The target is the bacterial DNA polymerase III subunit delta.

Target sequence: MALTLGDANRMVQAAIGEAERIGINLSVAVVDAGGHLLAFNRMENAIFISAVAAQGKAIGSVGFGRDSSAIPGDSPVIQAIMATQGGKIIPAQGALPIVQNGQVVGAIGGSGGTAQQDEDCARMGLSAL

Starting binder: HKTRKERAVERFAKDMFDDLFNLKKHFADDDDDGGDGNGAFSPQFLALYKLAFRVELQKILNQ

In silico complex, binder last:
């Protein structure tokens, strides 16, 4: 089953709701199985680099099929792969794979708070799928 | 008898293979599986690994 734009939008809004609840300014991105952006929102006061980071974490999560916190950034293999991807992959905590029927169909990533706050917001987004 | 370039290729290949094995173990530890390799890499990951291997090898050969 492919991730729909409607699914992606619901997840983005849930993640923003959690960011508002905990008092952070978040960028949040949902990408499909190929790492292509489906939905993105930046809260007005989120620092601009958070927009890049949210997307890069989500791309890393779907690309490796793992939480972005589990990507070992000092691995030579991971670094070599990242070099072929134009700097689009960010191996940092804050993104989670979206799984349907045991398959990774996309990822959601957040940036703007602490690493754990980013991941918590992404997890709230997953709950709205 | 091996040239400097040949030694660089061998070191690169060993490092990439060893790290691939370490990654397999690293990701398998998340699964709590006593497994035989069911922490298997996705086809997408393996394609990226092969691409990365080829790109880095070519840099070494072009030195």
């Amino acid at each position: 089953m492919a991730l729909t734009l409607g699914d992606a939008n619901r997840m983005v809004q849930a993640a923003i709701g959690e960011a508002e609840r905990i008092g952070i300014n978040l960028s949040v991105a949902v990408v499909d199985a190929g790492g292509h952006l489906l939905a993105f929102n930046r809260m007005e006061n989120a620092i601009f680099i958070s927009a890049v980071a949210a997307q890069g974490k989500a791309i890393g999560s779907v690309g490796f099929g793992r939480d972005s916190s589990a990507i070992p950034g000092d691995s030579p293999v991971i670094q070599a792969i990242m070099a072929t991807q134009g700097g689009k992959i960010i191996p940092a905590q804050g993104a989670l794979p979206i799984v349907q029927n045991g398959q990774v169909v996309g990822a959601i990533g957040g940036s703007g708070g602490t690493a754990q706050q980013d991941e918590d917001c992404a997890r709230m987004g997953l709950s709205a799928l | 008898h091996k040239t400097r370039k040949e030694r660089a290729v061998e070191r690169f290949a060993k490092d990439m293979f060893d790290d691939l094995f370490n990654l397999k173990k690293h990701f398998a530890d998340d699964d709590d599986d006593g497994g035989d390799g069911n922490g298997a890499f996705s086809p997408q990951f393996l394609a990226l690994y092969k691409l990365a291997f080829r790109v880095e090898l070519q840099k070494i050969l072009n030195q």

All structures and binding effects described here are predicted by computer, not measured in a laboratory.

## Step 1

The binder's Phe45, in helix 2, rests against target Phe64 and Ile81. What happens on changing Phe45 to Ile?

Result: The design ranks far lower, with no reliable predicted placement. Isoleucine is also hydrophobic, but probably cannot fill the space the ring occupies.

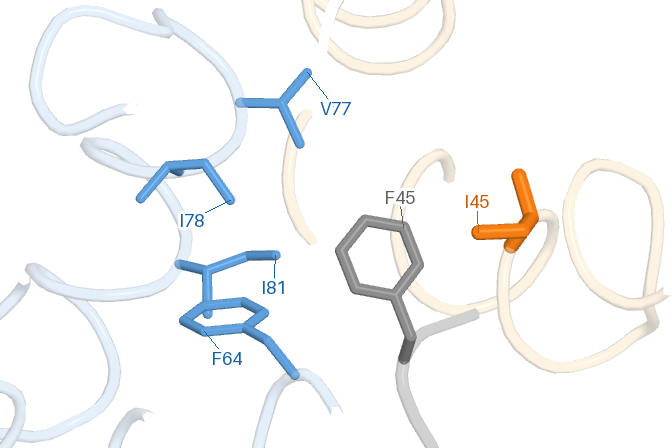
Phe45 to Ile overlaid near target Phe64 and Ile81, with the old side chain gray, the new orange and target residues blue. Only one of the repeated predictions is pictured each time, with dashes for its possible hydrogen bonds; the discussion ignores those that don't recur across predictions.

## Step 2

Binder Met16 touches target Val77, Asp30 grazes target Ala70, and Gly39 has no lasting contact. What about Met16 to Trp, Asp30 to Thr and Gly39 to Glu?

Result: Binding is less likely, by the model, and the placement is uncertain. Tryptophan may crowd the interface, or the loop edits may be responsible.

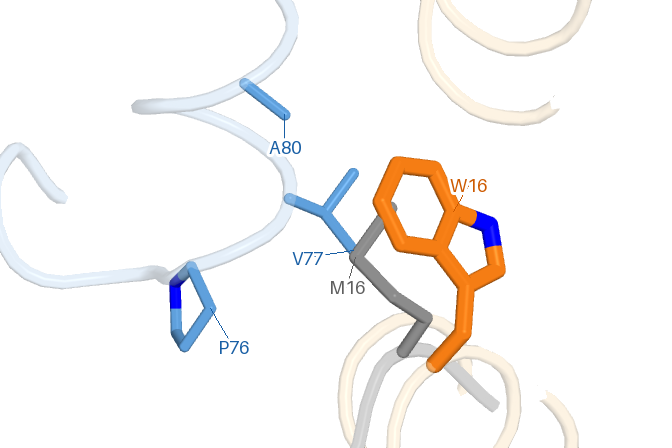
Met16 to Trp beside target Pro76, Val77 and Ala80.

## Step 3

In helix 1, binder Phe27 lies against target Arg66 and Pro72. How does Phe27 to Trp fare?

Result: It ranks higher and becomes the baseline, the design that further edits build on. Trp27 meets target Arg66 and Ile78 and hydrogen-bonds to the Ala70 backbone. Its ring NH, which phenylalanine lacks, may explain the gain.

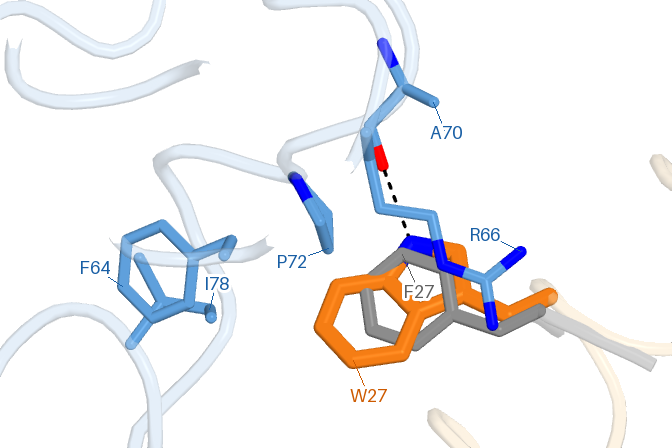
Phe27 to Trp among target Arg66, Ala70, Pro72 and Ile78.

## Step 4

Binder Asp19, in helix 1, sits against target Pro76 and hydrogen-bonds to Ser75 and the Val77 backbone. What follows from Asp19 to Met?

Result: The model finds binding far less likely and settles on no placement. Methionine presumably cannot replace the carboxylate's hydrogen bonds.

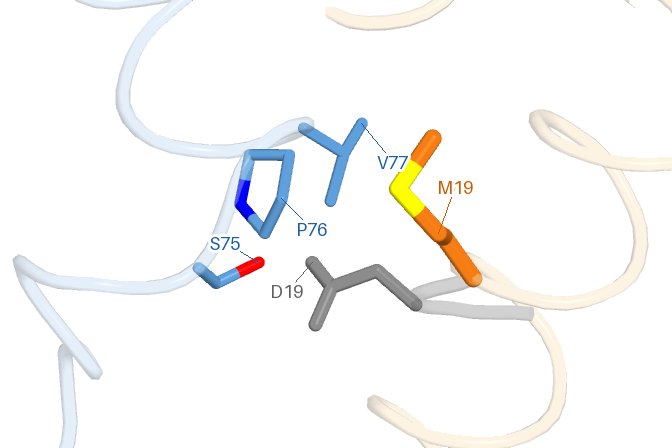
Asp19 to Met beside target Ser75, Pro76 and Val77.

## Step 5

Binder His26 touches target Pro72 and hydrogen-bonds to the Ala70 backbone. Tyr49 meets target Val77, while Lys50 has no regular partner. What do His26 to Tyr, Tyr49 to Phe and Lys50 to Phe do?

Result: Together they rank higher and are kept. Tyr26 retains target Pro72 without the hydrogen bond, Phe49 retains Val77, and Phe50 stays unengaged. Binder Met16 shifts from target Ala80 to Pro76. Less polar rings may suit this hydrophobic patch, though no single edit can be credited.

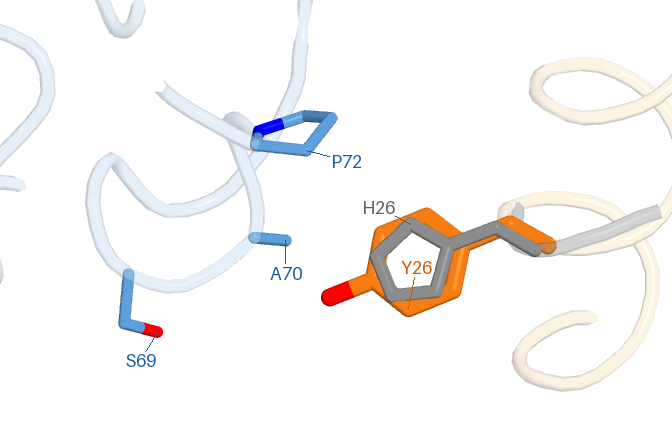
His26 to Tyr near target Ala70 and Pro72.

## Step 6

Binder Leu51, in helix 2, leans on target Thr84. Does Leu51 to His matter?

Result: The ranking is about level, so the baseline stays. His51 keeps that contact, and binder Leu20 reaches target Val77. This position seems to tolerate some polarity.

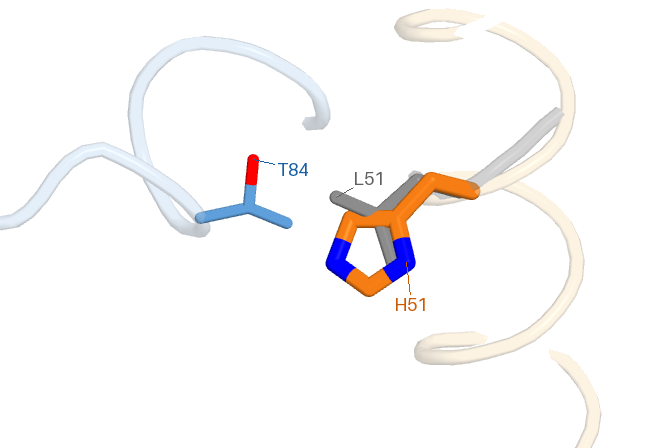
Leu51 to His beside target Thr84.

## Step 7

Binder Asp19 bonds to target Ser75 and Val77, Leu23 nestles among target Pro72, Val77 and Ile78, and Phe49 also touches Val77. How do Asp19 to Leu, Leu23 to Val and Phe49 to Trp fare?

Result: The variant ranks far lower and cannot be placed reliably. Losing aspartate's hydrogen bonds is a plausible cause, as in step 4.

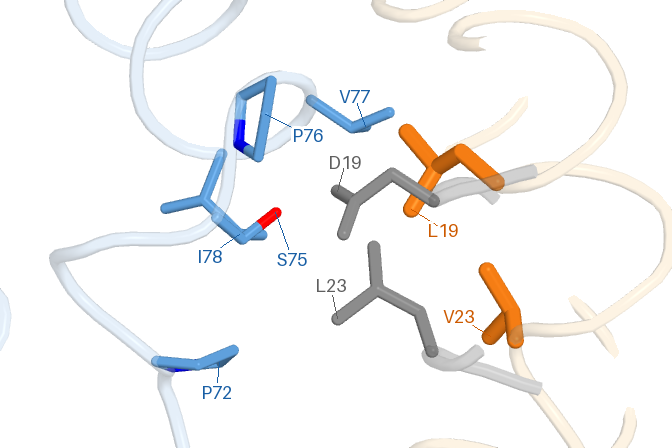
Asp19 to Leu and Leu23 to Val overlaid near target Pro72, Ser75 and Val77.

## Step 8

Binder Tyr26 covers target Pro72, and Leu48 contacts target Ile81. What comes of Tyr26 to Ile with Leu48 to Asn?

Result: This pair ranks lower. Ile26 loses its contact, while Asn48 still reaches target Ile81. Both the missing ring and a polar amide against a hydrophobic surface could contribute.

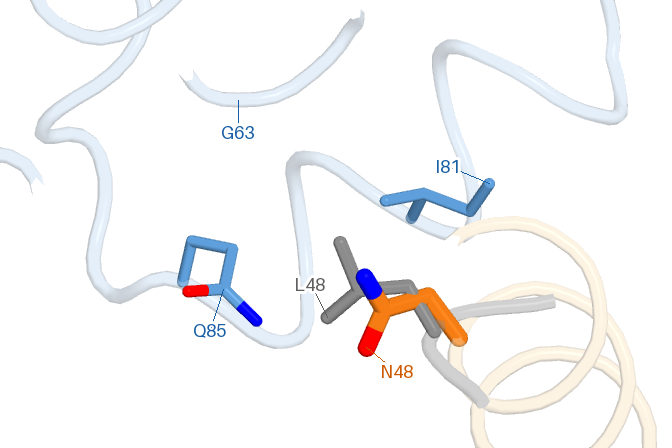
Leu48 to Asn near target Gly63, Ile81 and Gln85.

## Step 9

Binder Trp27 contacts target Phe64, Arg66, Ala70 and Ile78; Phe45 meets target Phe64 and Ile81; Phe49 meets target Val77. What about Trp27 to Tyr, Phe45 to Trp and Phe49 to Tyr?

Result: By the model, binding is far less likely, with no dependable arrangement. All remain aromatic, so ring size and polarity probably matter.

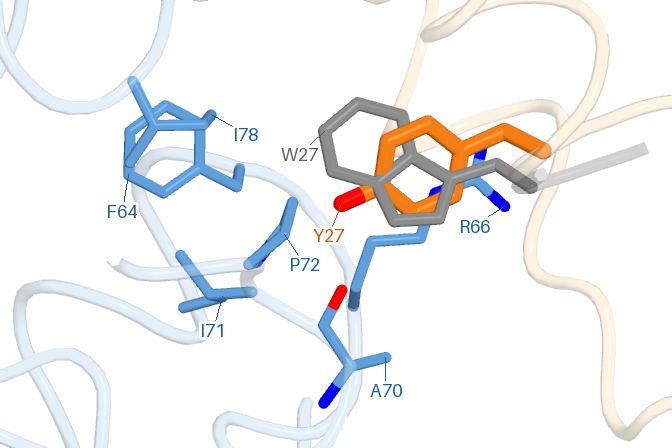
Trp27 to Tyr overlaid near target Phe64, Arg66 and Ala70.

## Step 10

Binder Asp19 and Leu23 both adjoin target Val77, and Leu51 touches target Thr84. What happens with Asp19 to Asn, Leu23 to Pro and Leu51 to Arg?

Result: The design ranks far lower, its placement unresolved. Proline may distort helix 1, and asparagine removes a charge, but the effects cannot be separated.

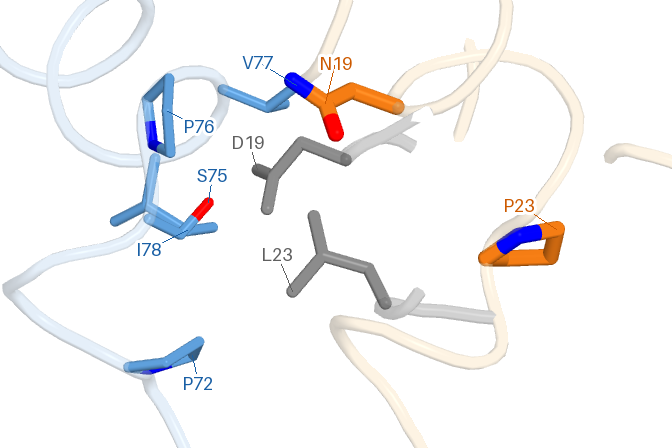
Asp19 to Asn and Leu23 to Pro overlaid near target Pro72, Ser75 and Val77.

## Step 11

In the binder's loop, Asp33 and Asp36 make no lasting target contact. What do Asp33 to Ser and Asp36 to Ile change?

Result: Binding becomes more likely, by the model, and both edits join the baseline. Ser33 pairs backbone to backbone with target Asp67, and Ile36 lies against target Gly102 and Gln103. The backbones of binder Gly34 and Ala40 now hydrogen-bond to target Arg66, and binder Gln44 to the target's Ala33 backbone, although Met16 and Trp27 lose some packing. A less acidic loop may settle more easily onto this surface.

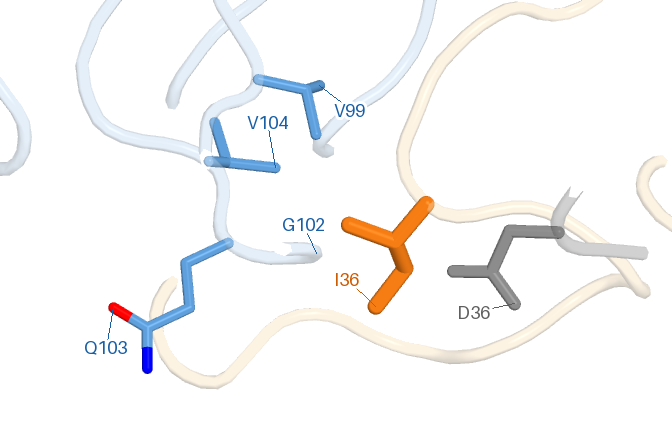
Asp36 to Ile near target Gly102 and Gln103, with the old binder overlaid on the new pose.

## Step 12

Binder Leu23 touches target Pro72, Val77 and Ile78, while Phe45 and Leu48 share target Gly63 and Ile81. How do Leu23 to Ile, Phe45 to Tyr and Leu48 to Glu fare?

Result: They rank far lower, yielding no trustworthy complex. Burying a hydroxyl and a charge against hydrophobic residues is probably costly.

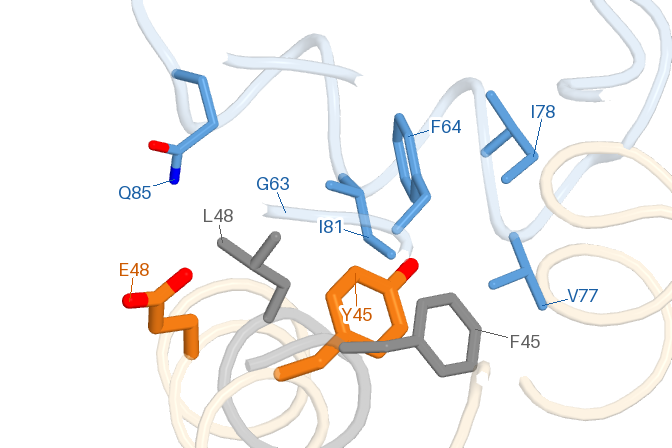
Phe45 to Tyr and Leu48 to Glu overlaid near target Gly63, Phe64 and Ile81.

## Step 13

Binder Gly37 grazes target Arg66, Leu51 brushes target Thr84 and Gln85, and Glu56 is unengaged. What about Gly37 to Glu, Leu51 to His and Glu56 to Ile?

Result: The ranking hardly moves, and the baseline stands. Ile56 reaches target Ala80, and binder Trp27 and Ala52 add packing, but Ile36 leaves target Gly102 and Gln103. Gains and losses may cancel.

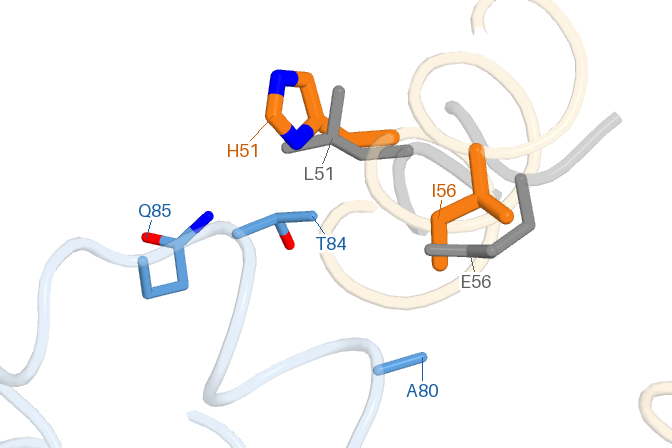
Leu51 to His and Glu56 to Ile near target Ala80, Thr84 and Gln85.

## Step 14

Binder Gly34 bonds through its backbone to target Arg66, while Glu56 lacks a partner. What follows from Gly34 to Ser with Glu56 to Ile?

Result: The model rates binding less likely. Ser34 still bonds to target Arg66 and Ile56 meets Ala80, but binder Ile36 loses its contacts. The loop may need glycine's flexibility.

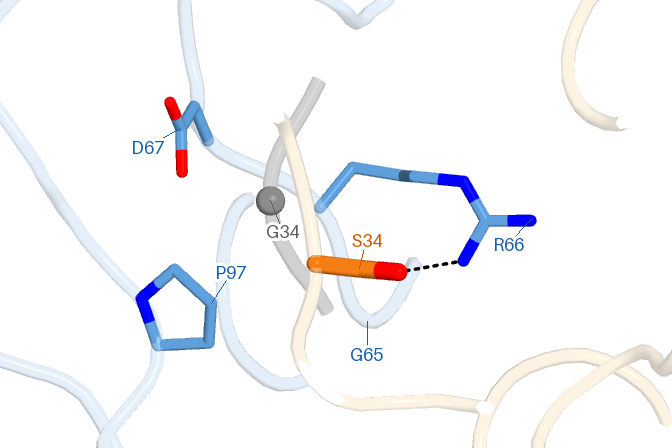
Gly34 to Ser beside target Arg66 and Asp67.

## Step 15

Neither Ala13 in binder helix 1 nor Glu56 in helix 2 consistently touches the target. Do Ala13 to Thr and Glu56 to Ile matter?

Result: The pair ranks far lower, without a reliable placement. Contacts do not explain this; threonine might disturb the binder's own fold.

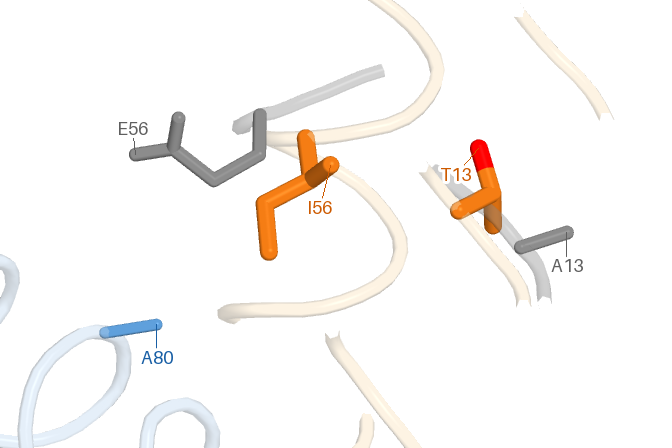
Ala13 to Thr and Glu56 to Ile overlaid on the earlier pose, with target Ala80.

## Step 16

Binder Leu20 skims target Val77, Phe45 contacts target Gly63, Phe64, Val77 and Ile81, and Ala52 faces target Ala80 and Ile81. What do Leu20 to Ile, Phe45 to Arg and Ala52 to Met do?

Result: Predicted binding is far less likely, and no clear arrangement emerges. Charge at 45 or bulk at 52 could disrupt the hydrophobic fit.

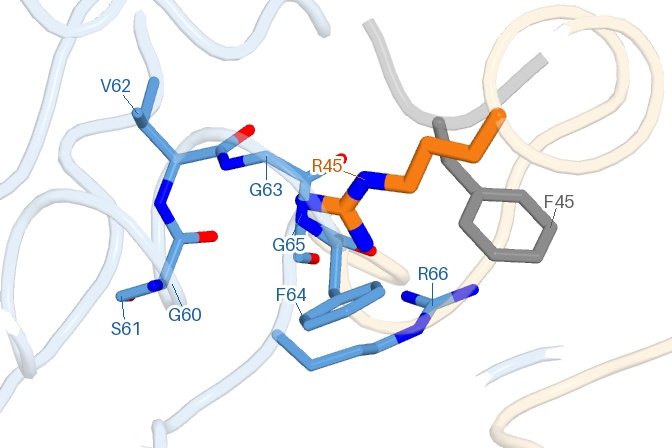
Phe45 to Arg overlaid near target Gly63, Phe64 and Arg66.

## Step 17

Gly37, in the binder's loop, lightly touches target Arg66. How does Gly37 to Glu fare alone?

Result: It ranks lower. Glu37 finds no lasting partner, although binder Trp27 regains target Phe64. Added charge or reduced flexibility may hinder the loop.

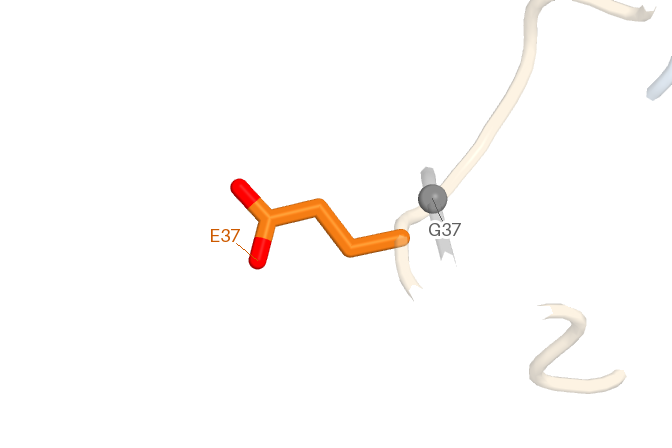
Gly37 to Glu, with no target residue close enough to draw.

## Step 18

Binder Asp19 hydrogen-bonds to target Ser75 and Val77, Trp27 to target Ala70, and Gln44 to target Ala33 and Val104. What about Asp19 to Tyr, Trp27 to Tyr and Gln44 to Arg?

Result: This variant ranks far lower and has no convincing placement. Each edit may break hydrogen bonds that position the binder.

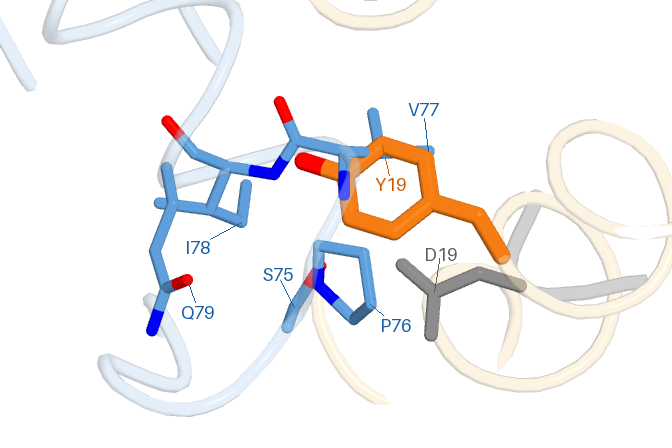
Asp19 to Tyr overlaid near target Ser75, Pro76 and Val77.

## Step 19

Binder Asp15 and Glu56 lack regular target partners, and Leu51 brushes target Thr84 and Gln85. What comes of Asp15 to Ile, Leu51 to His and Glu56 to Ile?

Result: The design ranks higher, and all three edits are kept. Ile15 rests on target Pro76, binder Ile56 and Met16 gain target Ala80, and His51 remains peripheral. Extending the hydrophobic face of both helices probably helps, though no edit's share is isolated.

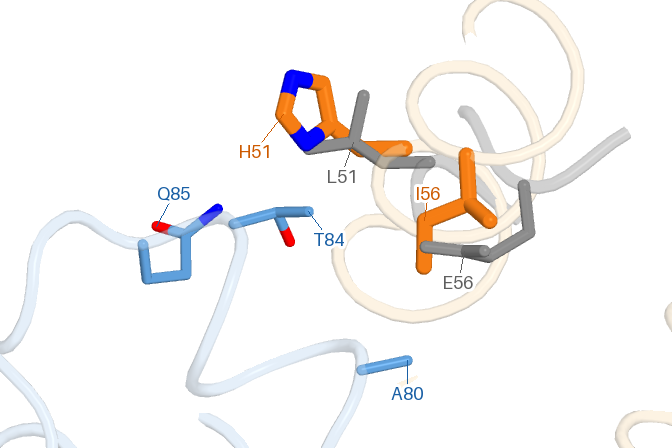
Leu51 to His and Glu56 to Ile beside target Ala80, Thr84 and Gln85.

## What this target wants

The best design comes from step 19 and is, by the model, far more likely to bind than the start, with a confidently predicted interface.

Final binder: HKTRKERAVERFAKIMFDDLFNLKKYWADDDDSGGIGNGAFSPQFLALFFHAFRVILQKILNQ

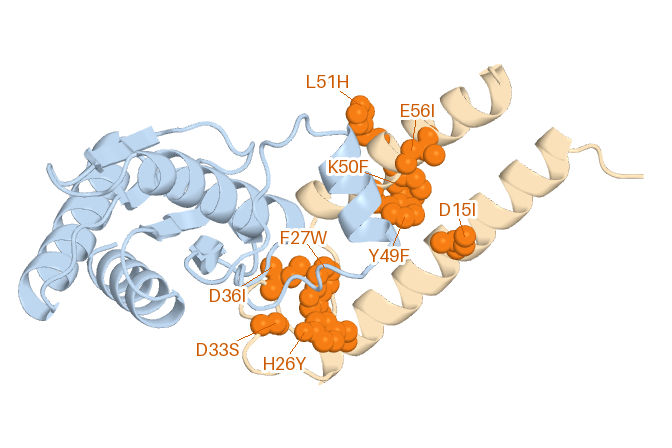
The final complex, target pale blue and binder pale orange, with changed side chains as orange spheres.

The predictions favor a hydrophobic face over target Phe64, Pro72, Val77 and Ile81, built from binder Phe45, leucines at 23 and 48, rings at 26 and 49, Met16 and a small Ala52. Isoleucines at 15 and 56 extend it to target Pro76 and Ala80. Single edits give the clearest support to Phe45 and to the hydrogen-bonding Asp19 and Trp27.

They also favor a less acidic binder loop, with Ser33, Ile36 and glycines at 34 and 37, followed by Gln44 bonding to the target backbone. They disfavor replacing Asp19 or Phe45 and, on the weaker evidence of combined edits, putting polar groups in the hydrophobic center or poor helix formers in helix 1.